Side-chain substitutions in a minibinder against thiamine-phosphate synthase

The site addressed here, on thiamine-phosphate synthase from Erythrobacter litoralis, posed a problem of mixed chemistry. Nonpolar side chains on its strands and helices lay among acidic loops and exposed backbone groups, so a binder had to cover greasy surface without stranding the polar groups beside it. All structures and outcomes below were computed, and every change in binding is a prediction rather than a measurement.

Target sequence: MAETEIPTQLYLISPLDVRGGFPQRLERALEAGRGVVTAFQFRVKGIDQHEAARLAEPLQAICAAHDVAFVVNDSIALAKRLKADGVHLGQDDGSPKEAREQLGREAQIGVTCHASRHLAMEAGEAGADYVAFGAFFDSATKDKGDAEQPTLELLEWWSQVFEIPCVAIGGITPDNCQPLIEAGADFLAVSGAVWSGDERAAVQAFAEQIAAA

Starting 94-residue minibinder: EDEDDDDDDDDGNNKKWFRYFRKIYEDESYYVKFEKRSKKLDFAFEFLIEMMEQIKKNGGKISETDQKELGFLGNILDAYSKKAEELLEKILKQ

This is the structural model for those sequences.
Amino acid sequence: MAETEIPTQLYLISPLDVRGGFPQRLERALEAGRGVVTAFQFRVKGIDQHEAARLAEPLQAICAAHDVAFVVNDSIALAKRLKADGVHLGQDDGSPKEAREQLGREAQIGVTCHASRHLAMEAGEAGADYVAFGAFFDSATKDKGDAEQPTLELLEWWSQVFEIPCVAIGGITPDNCQPLIEAGADFLAVSGAVWSGDERAAVQAFAEQIAAA
Amino acid sequence: EDEDDDDDDDDGNNKKWFRYFRKIYEDESYYVKFEKRSKKLDFAFEFLIEMMEQIKKNGGKISETDQKELGFLGNILDAYSKKAEELLEKILKQ
């Protein structure tokens, strides 16, 4: 009987548009997710770095107030400017070594590894603090042709063999997340399931699924 | 010598979100920590055996990818063994 296992945690990813009332929505989500939500990724596109920083600052403050890690997507430079808690890198966004040089020893560096054992092992060797596998349930991934979908076996293998945390991402909802938790996902990365409706209710539904596991 | 704030840990990082994760682990007894490390070591060896079996099925050919993965896995096995030994030493000093 495993009496002391650390439960799966929730990793919120922002919508692409965080203007308007989104800071209040984030605060509600973090309040509802106390003890379960531990990270938030700022993910916006098509804006200059000054505007990105302006939009990020209130969200970063809200995350700090709730003891939630603030992670910047793609841009090492923006993460450095904001003194973010971490950066999340795709395969074309620079290396973990470059991010570590710019951000220092305290930064959390994550890497998108898709469905690839090899990319995940390379990321770990390069100094990533977490690896992300996806997309598990994203219909947009299937619409883009030959992108491979990760298996539950990939999560099981990673979580059994390695100490570096793994994040499951892509189309995750309260209704489909249990197999990922059981397979050993350390984090569930979610966006649409939380932001497309009532964020408080969605976060609570995820928390119920994590508690039931 | 058994101070809670000993920072000779080789991973050396206190990270904000891993601080919650690491704090939970650090509150566990050395026996629980040792058991978890031993399970990781077991799984790492199982993976090594599976890789070697696959190499045999491929006629003993070791690809460039296999070489890199075997190298990293070797480092992982060394790290897990070192951590397990350190935990055993702490258990014996209790």
């Amino acid at each position: 009987m495993a009496e002391t296992e650390i439960p799966t945690q929730l990793y919120l990813i922002s919508p692409l548009d965080v203007r308007g009332g989104f800071p209040q929505r984030l605060e509600r989500a973090l309040e509802a997710g106390r003890g379960v939500v531990t990270a938030f990724q700022f993910r916006v596109k098509g804006i200059d770095q000054h505007e990105a920083a302006r939009l990020a600052e209130p969200l970063q403050a809200i995350c700090a107030a709730h003891d939630v890690a603030f992670v910047v997507n793609d841009s090492i430079a923006l993460a450095k400017r904001l003194k973010a808690d971490g950066v999340h890198l795709g395969q074309d966004d620079g290396s973990p070594k470059e991010a570590r040089e710019q951000l220092g020893r305290e930064a959390q560096i994550g890497v998108t590894c898709h469905a690839s054992r090899h990319l995940a092992m390379e990321a770990g060797e390069a100094g990533a603090d977490y690896v992300a596998f996806g997309a598990f349930f994203d219909s947009a991934t299937k619409d883009k042709g030959d992108a491979e979908q990760p298996t539950l076996e990939l999560l099981e293998w990673w979580s059994q063999v390695f100490e570096i945390p793994c994040v499951a991402i892509g189309g995750i909802t309260p209704d489909n997340c249990q197999p990922l938790i059981e397979a050993g996902a350390d984090f569930l990365a979610v966006s649409g399931a939380v932001w497309s409706g009532d964020e408080r209710a969605a976060v609570q539904a995820f928390a119920e699924q994590i508690a039931a596991a | 010598e058994d101070e809670d704030d000993d920072d000779d840990d080789d991973d050396g990082n206190n990270k904000k979100w891993f601080r919650y994760f690491r704090k939970i682990y650090e509150d566990e007894s050395y026996y629980v920590k040792f058991e978890k490390r031993s399970k990781k070591l077991d799984f790492a060896f199982e993976f090594l055996i599976e890789m070697m079996e696959q190499i045999k099925k491929n006629g003993g050919k070791i690809s460039e990818t296999d070489q890199k993965e075997l190298g990293f896995l070797g480092n992982i096995l060394d790290a897990y063994s070192k951590k397990a030994e350190e935990l055993l030493e702490k258990i014996l000093k209790q």

In the starting model, a binder loop carrying Trp17 lay across the target's strands, the first helix met target Ile6, and the second and third helices covered the regions around target Met121 and Phe162. Each variant was made from, and compared with, the best design so far.

F43M and Y80I, made together, were strongly disfavored by the calculation. Binder Phe43, in the second helix, had rested on target Gln160 and Val161, while Tyr80, in the third, had hydrogen-bonded to the backbone of Val161 and Glu163. The variant could not be placed reliably. Two rings and a hydroxyl were removed at once, so neither substitution could be blamed alone.

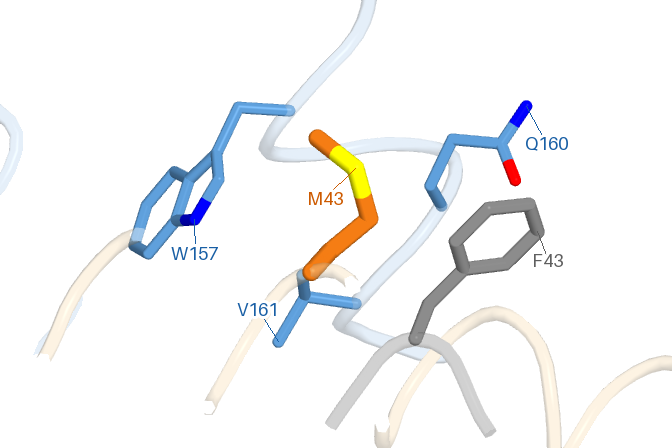
The F43M site near target Trp157, Gln160 and Val161, with the old side chain in gray, the new one in orange and target residues in blue. These views use one predicted model apiece and draw its polar contacts as dashes; the text counts only contacts that most of the models share.

E69L underperformed by a wide margin in silico. Glu69, in the binder's third helix, had hydrogen-bonded to target His118 and lain against Met121. Leucine could offer the histidine no polar partner, which may explain why no dependable binding mode emerged.

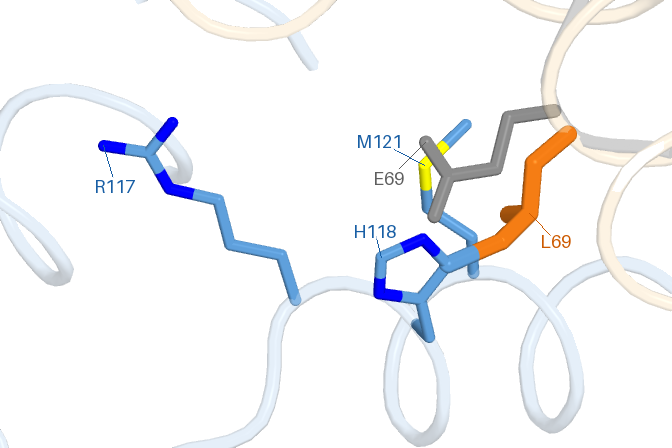
The E69L site with target Arg117, His118 and Met121.

F72Y was expected to enhance affinity and became the best design so far. The new tyrosine, in the third helix, kept phenylalanine's contacts with target Met121, Gly124, Glu125 and Phe162, and binder Glu50 gained a salt bridge to target Arg117. A hydroxyl may suit this partly polar patch, although it formed no identified hydrogen bond.

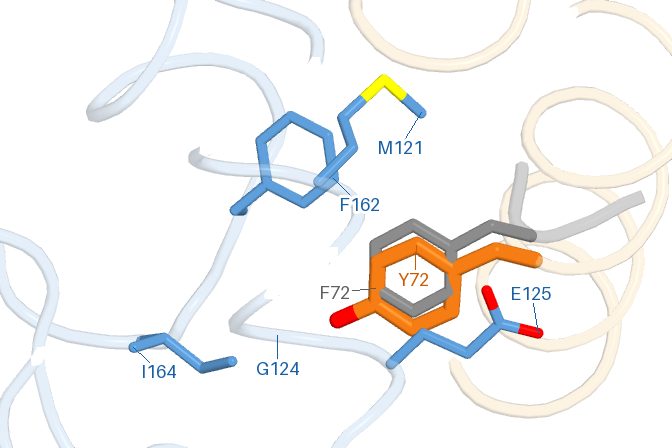
The F72Y site with target Met121, Gly124, Glu125 and Phe162.

K83N left predicted affinity essentially unchanged and was not kept. Lys83, in the third helix, had formed a salt bridge with target Glu163, whereas the shorter, neutral asparagine made no lasting contact. That ion pair therefore appeared dispensable in this design.

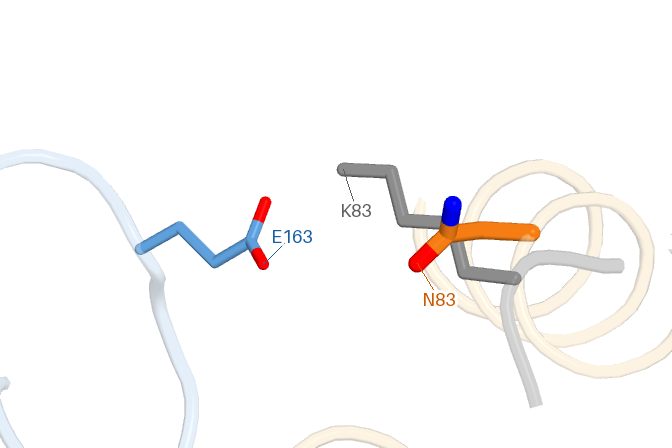
The K83N site with target Glu163.

E28P was expected to reduce affinity sharply. Binder Glu28, in the loop after the first helix, had only grazed target Thr4, yet the variant had no trustworthy placement. So small a contact did not explain the result; proline's constrained backbone may have distorted the loop.

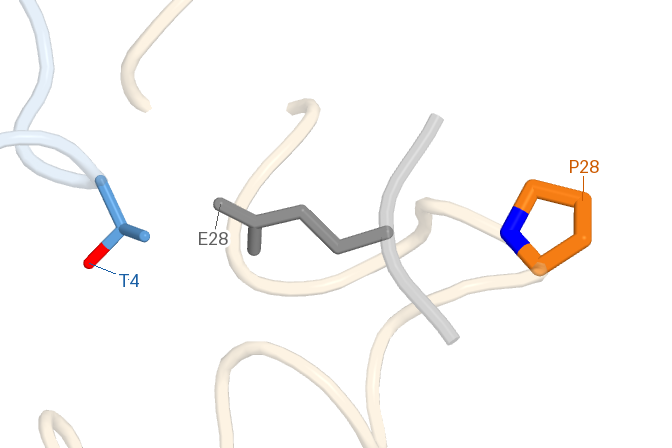
The E28P site near target Thr4, with the variant overlaid on the earlier design's pose.

I76V was neutral in the calculation and was set aside. Ile76, in the third helix, had made marginal contact with target Val161 and Phe162. Valine settled against Phe162, and binder Phe47 gained contact with Val161, suggesting that either branched nonpolar residue could serve here.

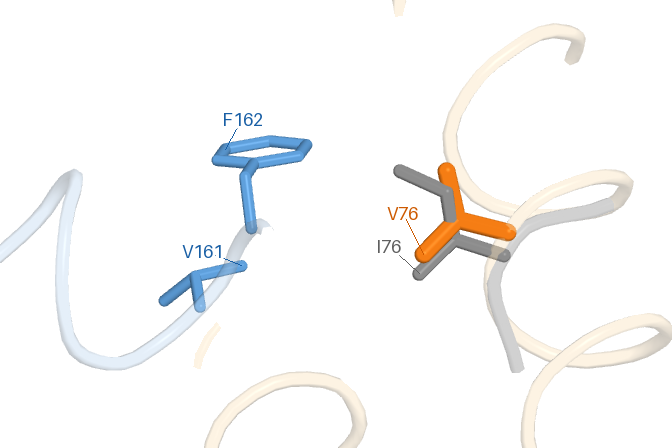
The I76V site with target Val161 and Phe162.

R37Q outperformed the best design so far in silico and replaced it. In the second helix, the salt bridge from Arg37 to target Glu163 became a hydrogen bond from glutamine. Binder Lys40 also came against Glu163, Glu28 against Thr4, and Phe47 against Val161. With Lys40 and Lys83 nearby, another positive charge may have been unnecessary, and the smaller amide may have allowed a closer fit.

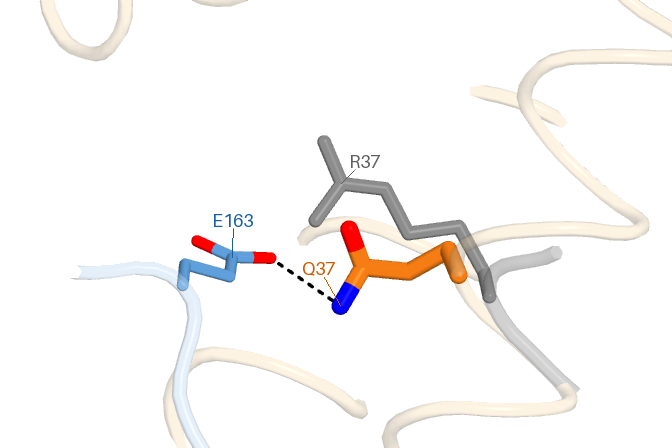
The R37Q site with target Glu163.

F43H made no appreciable difference to computed binding and was not adopted. Histidine lay on target Gln160 and Val161 as phenylalanine had, although binder Phe21 lost contact with target Gln9. A more polar ring was evidently acceptable at this position.

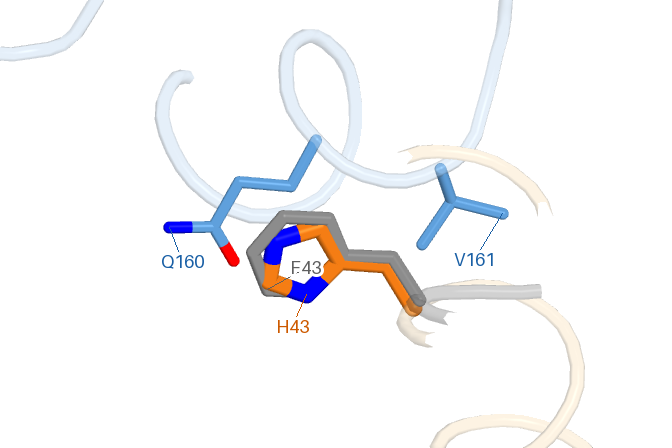
The F43H site with target Gln160 and Val161.

F21M performed about as well in silico as its parent, which was retained. Phe21, in the first helix, had touched target Ile6 and Gln9; methionine kept Ile6 and exchanged Gln9 for Phe187. A flexible nonpolar chain seemed to cover this surface as adequately as a ring.

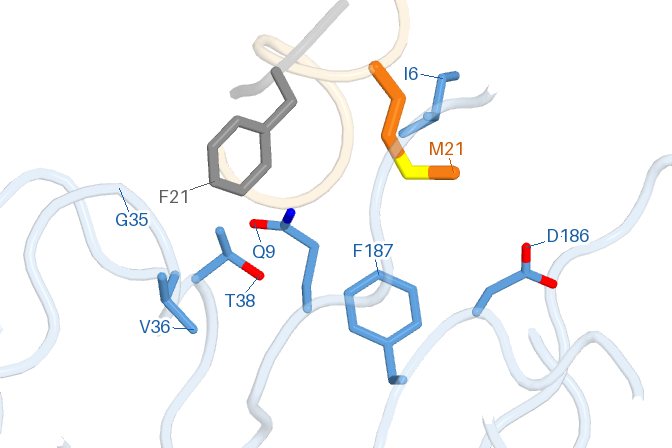
The F21M site with target Ile6, Gln9 and Phe187.

K15R was neither favored nor disfavored and was dropped. Lys15, in the binder's strand-facing loop, had only brushed target Arg105, Glu106, Gln108 and Asp129. Arginine leaned on Gln108, and binder Phe18 reached target Tyr130, but these added contacts brought no predicted benefit.

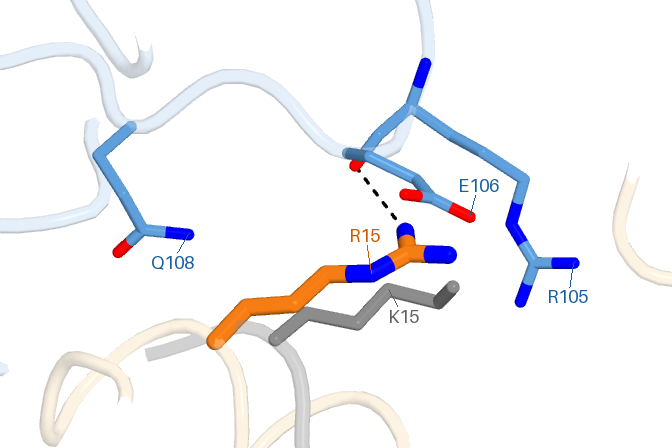
The K15R site with target Arg105, Glu106 and Gln108.

The pair K40I and E69M was heavily disfavored by the calculation. Lys40, in the second helix, had hydrogen-bonded to the backbone of target Ser159, Gln160 and Phe162, and Glu69 to the target's His118. Neither replacement could supply those bonds, and the complex was not modelled with confidence. The result resembled that of E69L, so it did not establish a separate cost for losing Lys40.

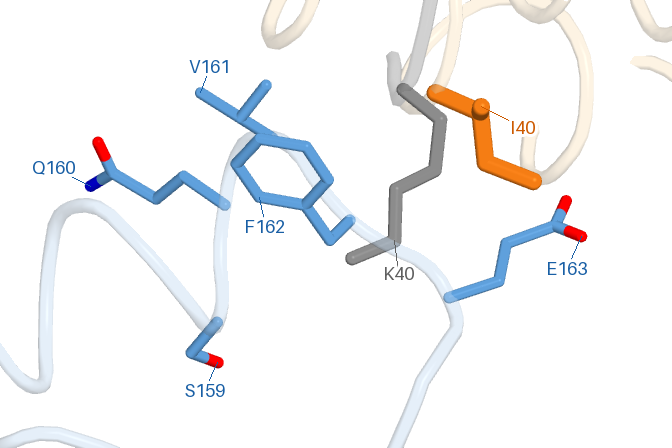
The K40I site near target Ser159 through Glu163, with the variant overlaid on the earlier design's pose.

R22I had no evident effect on predicted affinity and was not carried forward. Neither arginine nor isoleucine at this first-helix position engaged the target consistently, in keeping with the indifference to so different a side chain.

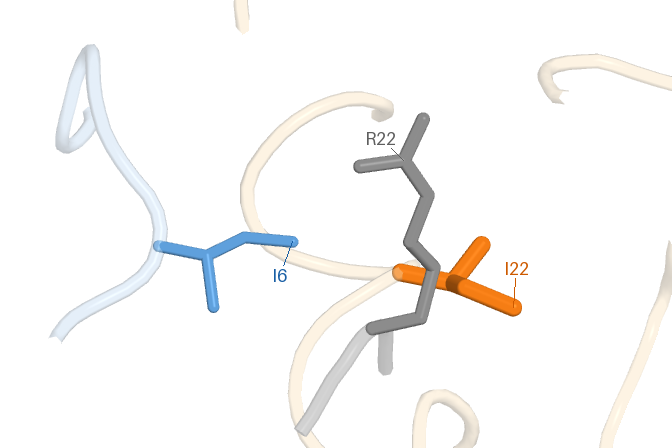
The R22I site with target Ile6.

K36E combined with Y80F was expected to reduce affinity greatly. Lys36, in the second helix, had hydrogen-bonded to target Thr4, including its backbone, and Tyr80 to the backbone of Val161 and Glu163. The variant yielded no credible binding mode. Reversing a charge near the target's acidic N-terminal loop and deleting the tyrosine hydroxyl were both plausible causes, and they were not separated.

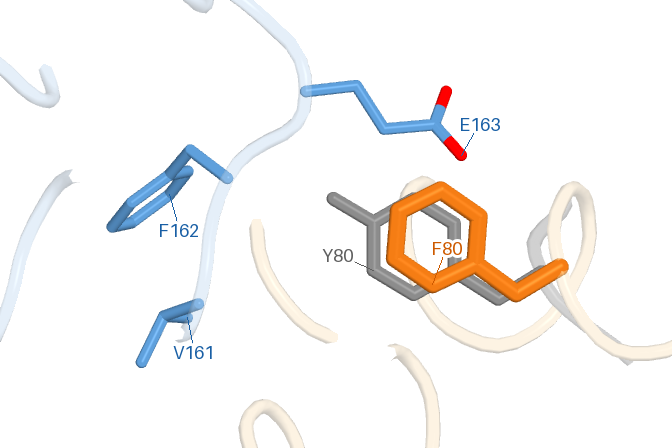
The Y80F site near target Val161, Phe162 and Glu163, with the variant overlaid on the earlier design's pose.

W17M together with K83R was favored by the calculation, and both entered the best design so far. Met17 kept the tryptophan's contacts with target Tyr11, Ala39, Tyr130 and Phe187, gave up Ala69 and Val71, and hydrogen-bonded to Gln108 through its own backbone. Arg83 formed a salt bridge with target Glu163, which lysine by then scarcely reached. Binder Lys16 gained a backbone hydrogen bond to Gln108, Arg19 bonded to the backbone of target Asp67, and Tyr20 met Thr38. The slimmer methionine may have let the loop seat better, but the gain could not be assigned to either substitution.

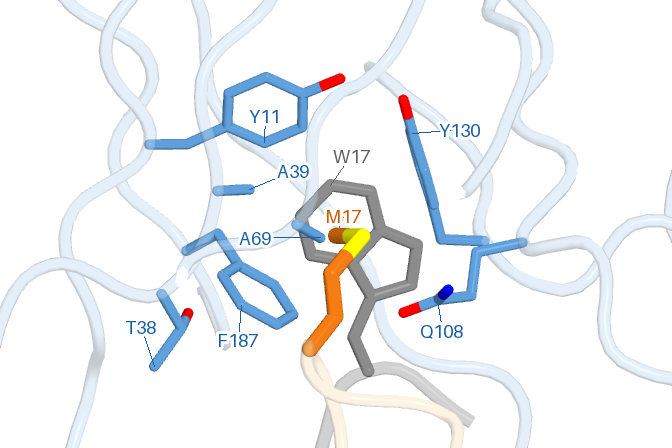
The W17M site with target Tyr11, Ala39, Gln108, Tyr130 and Phe187.

E69D left computed binding about level and was not kept. Aspartate preserved the hydrogen bond to target His118 and the contact with Met121. Elsewhere, binder Tyr20 gained a hydrogen bond to the backbone of target Gly35, while Ile76 lost Phe162. Set beside the leucine and methionine variants, this suggested that the carboxylate mattered more than chain length.

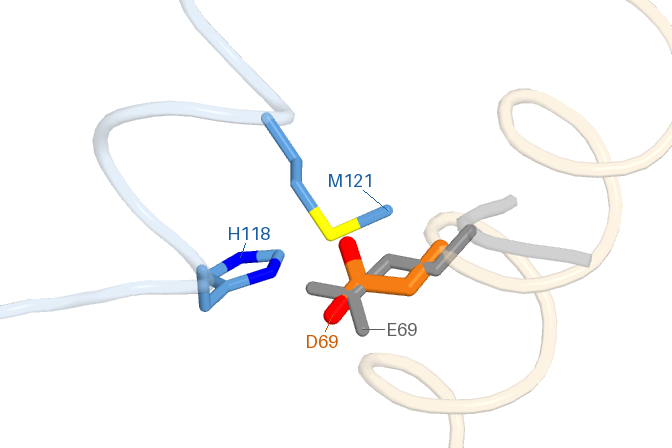
The E69D site with target His118 and Met121.

T65K was predicted to bind much like its parent, which remained in place. Threonine and lysine each lay against target His118 from the third helix, and the added charge found no partner.

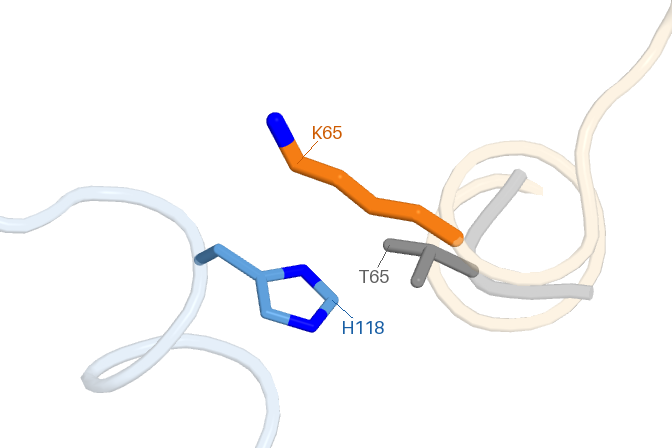
The T65K site with target His118.

R19K was likewise neutral in silico and was not adopted. Lysine in the first helix reproduced arginine's salt bridge to target Asp67 and its hydrogen bond to that residue's backbone, while binder Met17 gained a backbone hydrogen bond to Thr38. Either cation appeared to suit this acidic loop.

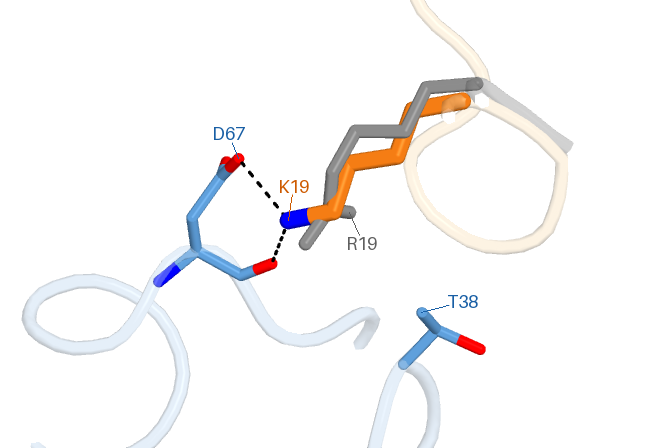
The R19K site with target Thr38 and Asp67.

Y20F underperformed in silico and was rejected. Tyr20, in the first helix, had rested on target Gln9, Gly35 and Thr38, whereas phenylalanine only skimmed Gln9 and Thr38. Binder Lys15 also lost its contacts with target Glu106 and Gln108 and its salt bridge to Asp129. The hydroxyl may have helped seat the ring on this polar surface and thereby steadied the neighboring loop.

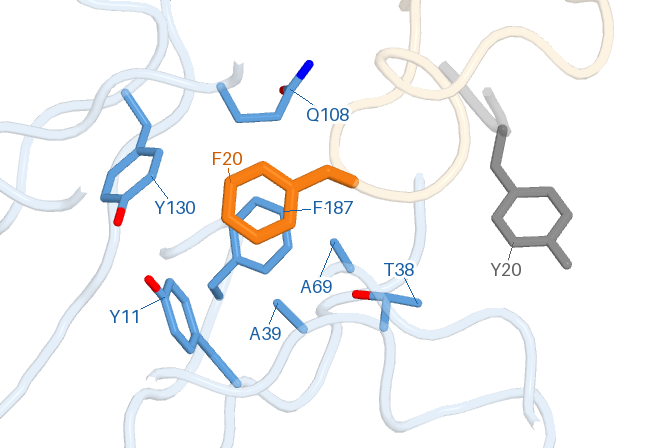
The Y20F variant with target Tyr11, Thr38, Gln108 and Tyr130, with the old binder overlaid on the new pose.

The best design overall carried W17M, R37Q, F72Y and K83R. It far outperformed the starting design in silico, and its interface was modelled with confidence.

Final sequence: EDEDDDDDDDDGNNKKMFRYFRKIYEDESYYVKFEKQSKKLDFAFEFLIEMMEQIKKNGGKISETDQKELGYLGNILDAYSKRAEELLEKILKQ

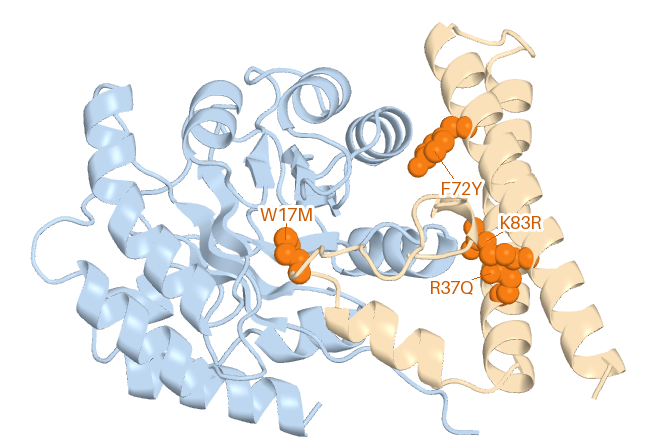
The whole final complex, with the target in pale blue, the binder in pale orange and side chains that differ from the start as orange spheres.

Taken together, the predictions favored nonpolar cover with polar groups at its edges. Binder Met17, Phe18 and Phe21 covered the region around target Phe187, while Phe43, Phe47, Tyr72 and Ile76 covered the surface spanning Met121, Val161 and Phe162. Methionine served at 21, histidine at 43 and valine at 76. Tyrosine was preferred to phenylalanine at both 20 and 72, a carboxylate of either length suited position 69 opposite target His118, and either lysine or arginine suited position 19 opposite Asp67. Glutamine was preferred to arginine at 37, although its bond to Glu163 was not evident in the final model. Met17 and Arg83 were supported only as a pair, and positions 22 and 65 accepted quite different side chains.

The calculations argued against a nonpolar residue at binder position 69, proline at 28 and loss of the Tyr20 hydroxyl. They also favored retaining Lys36, Lys40 and Tyr80, which hydrogen-bonded to the target's backbone, though each was replaced only alongside another substitution and its individual importance remained uncertain.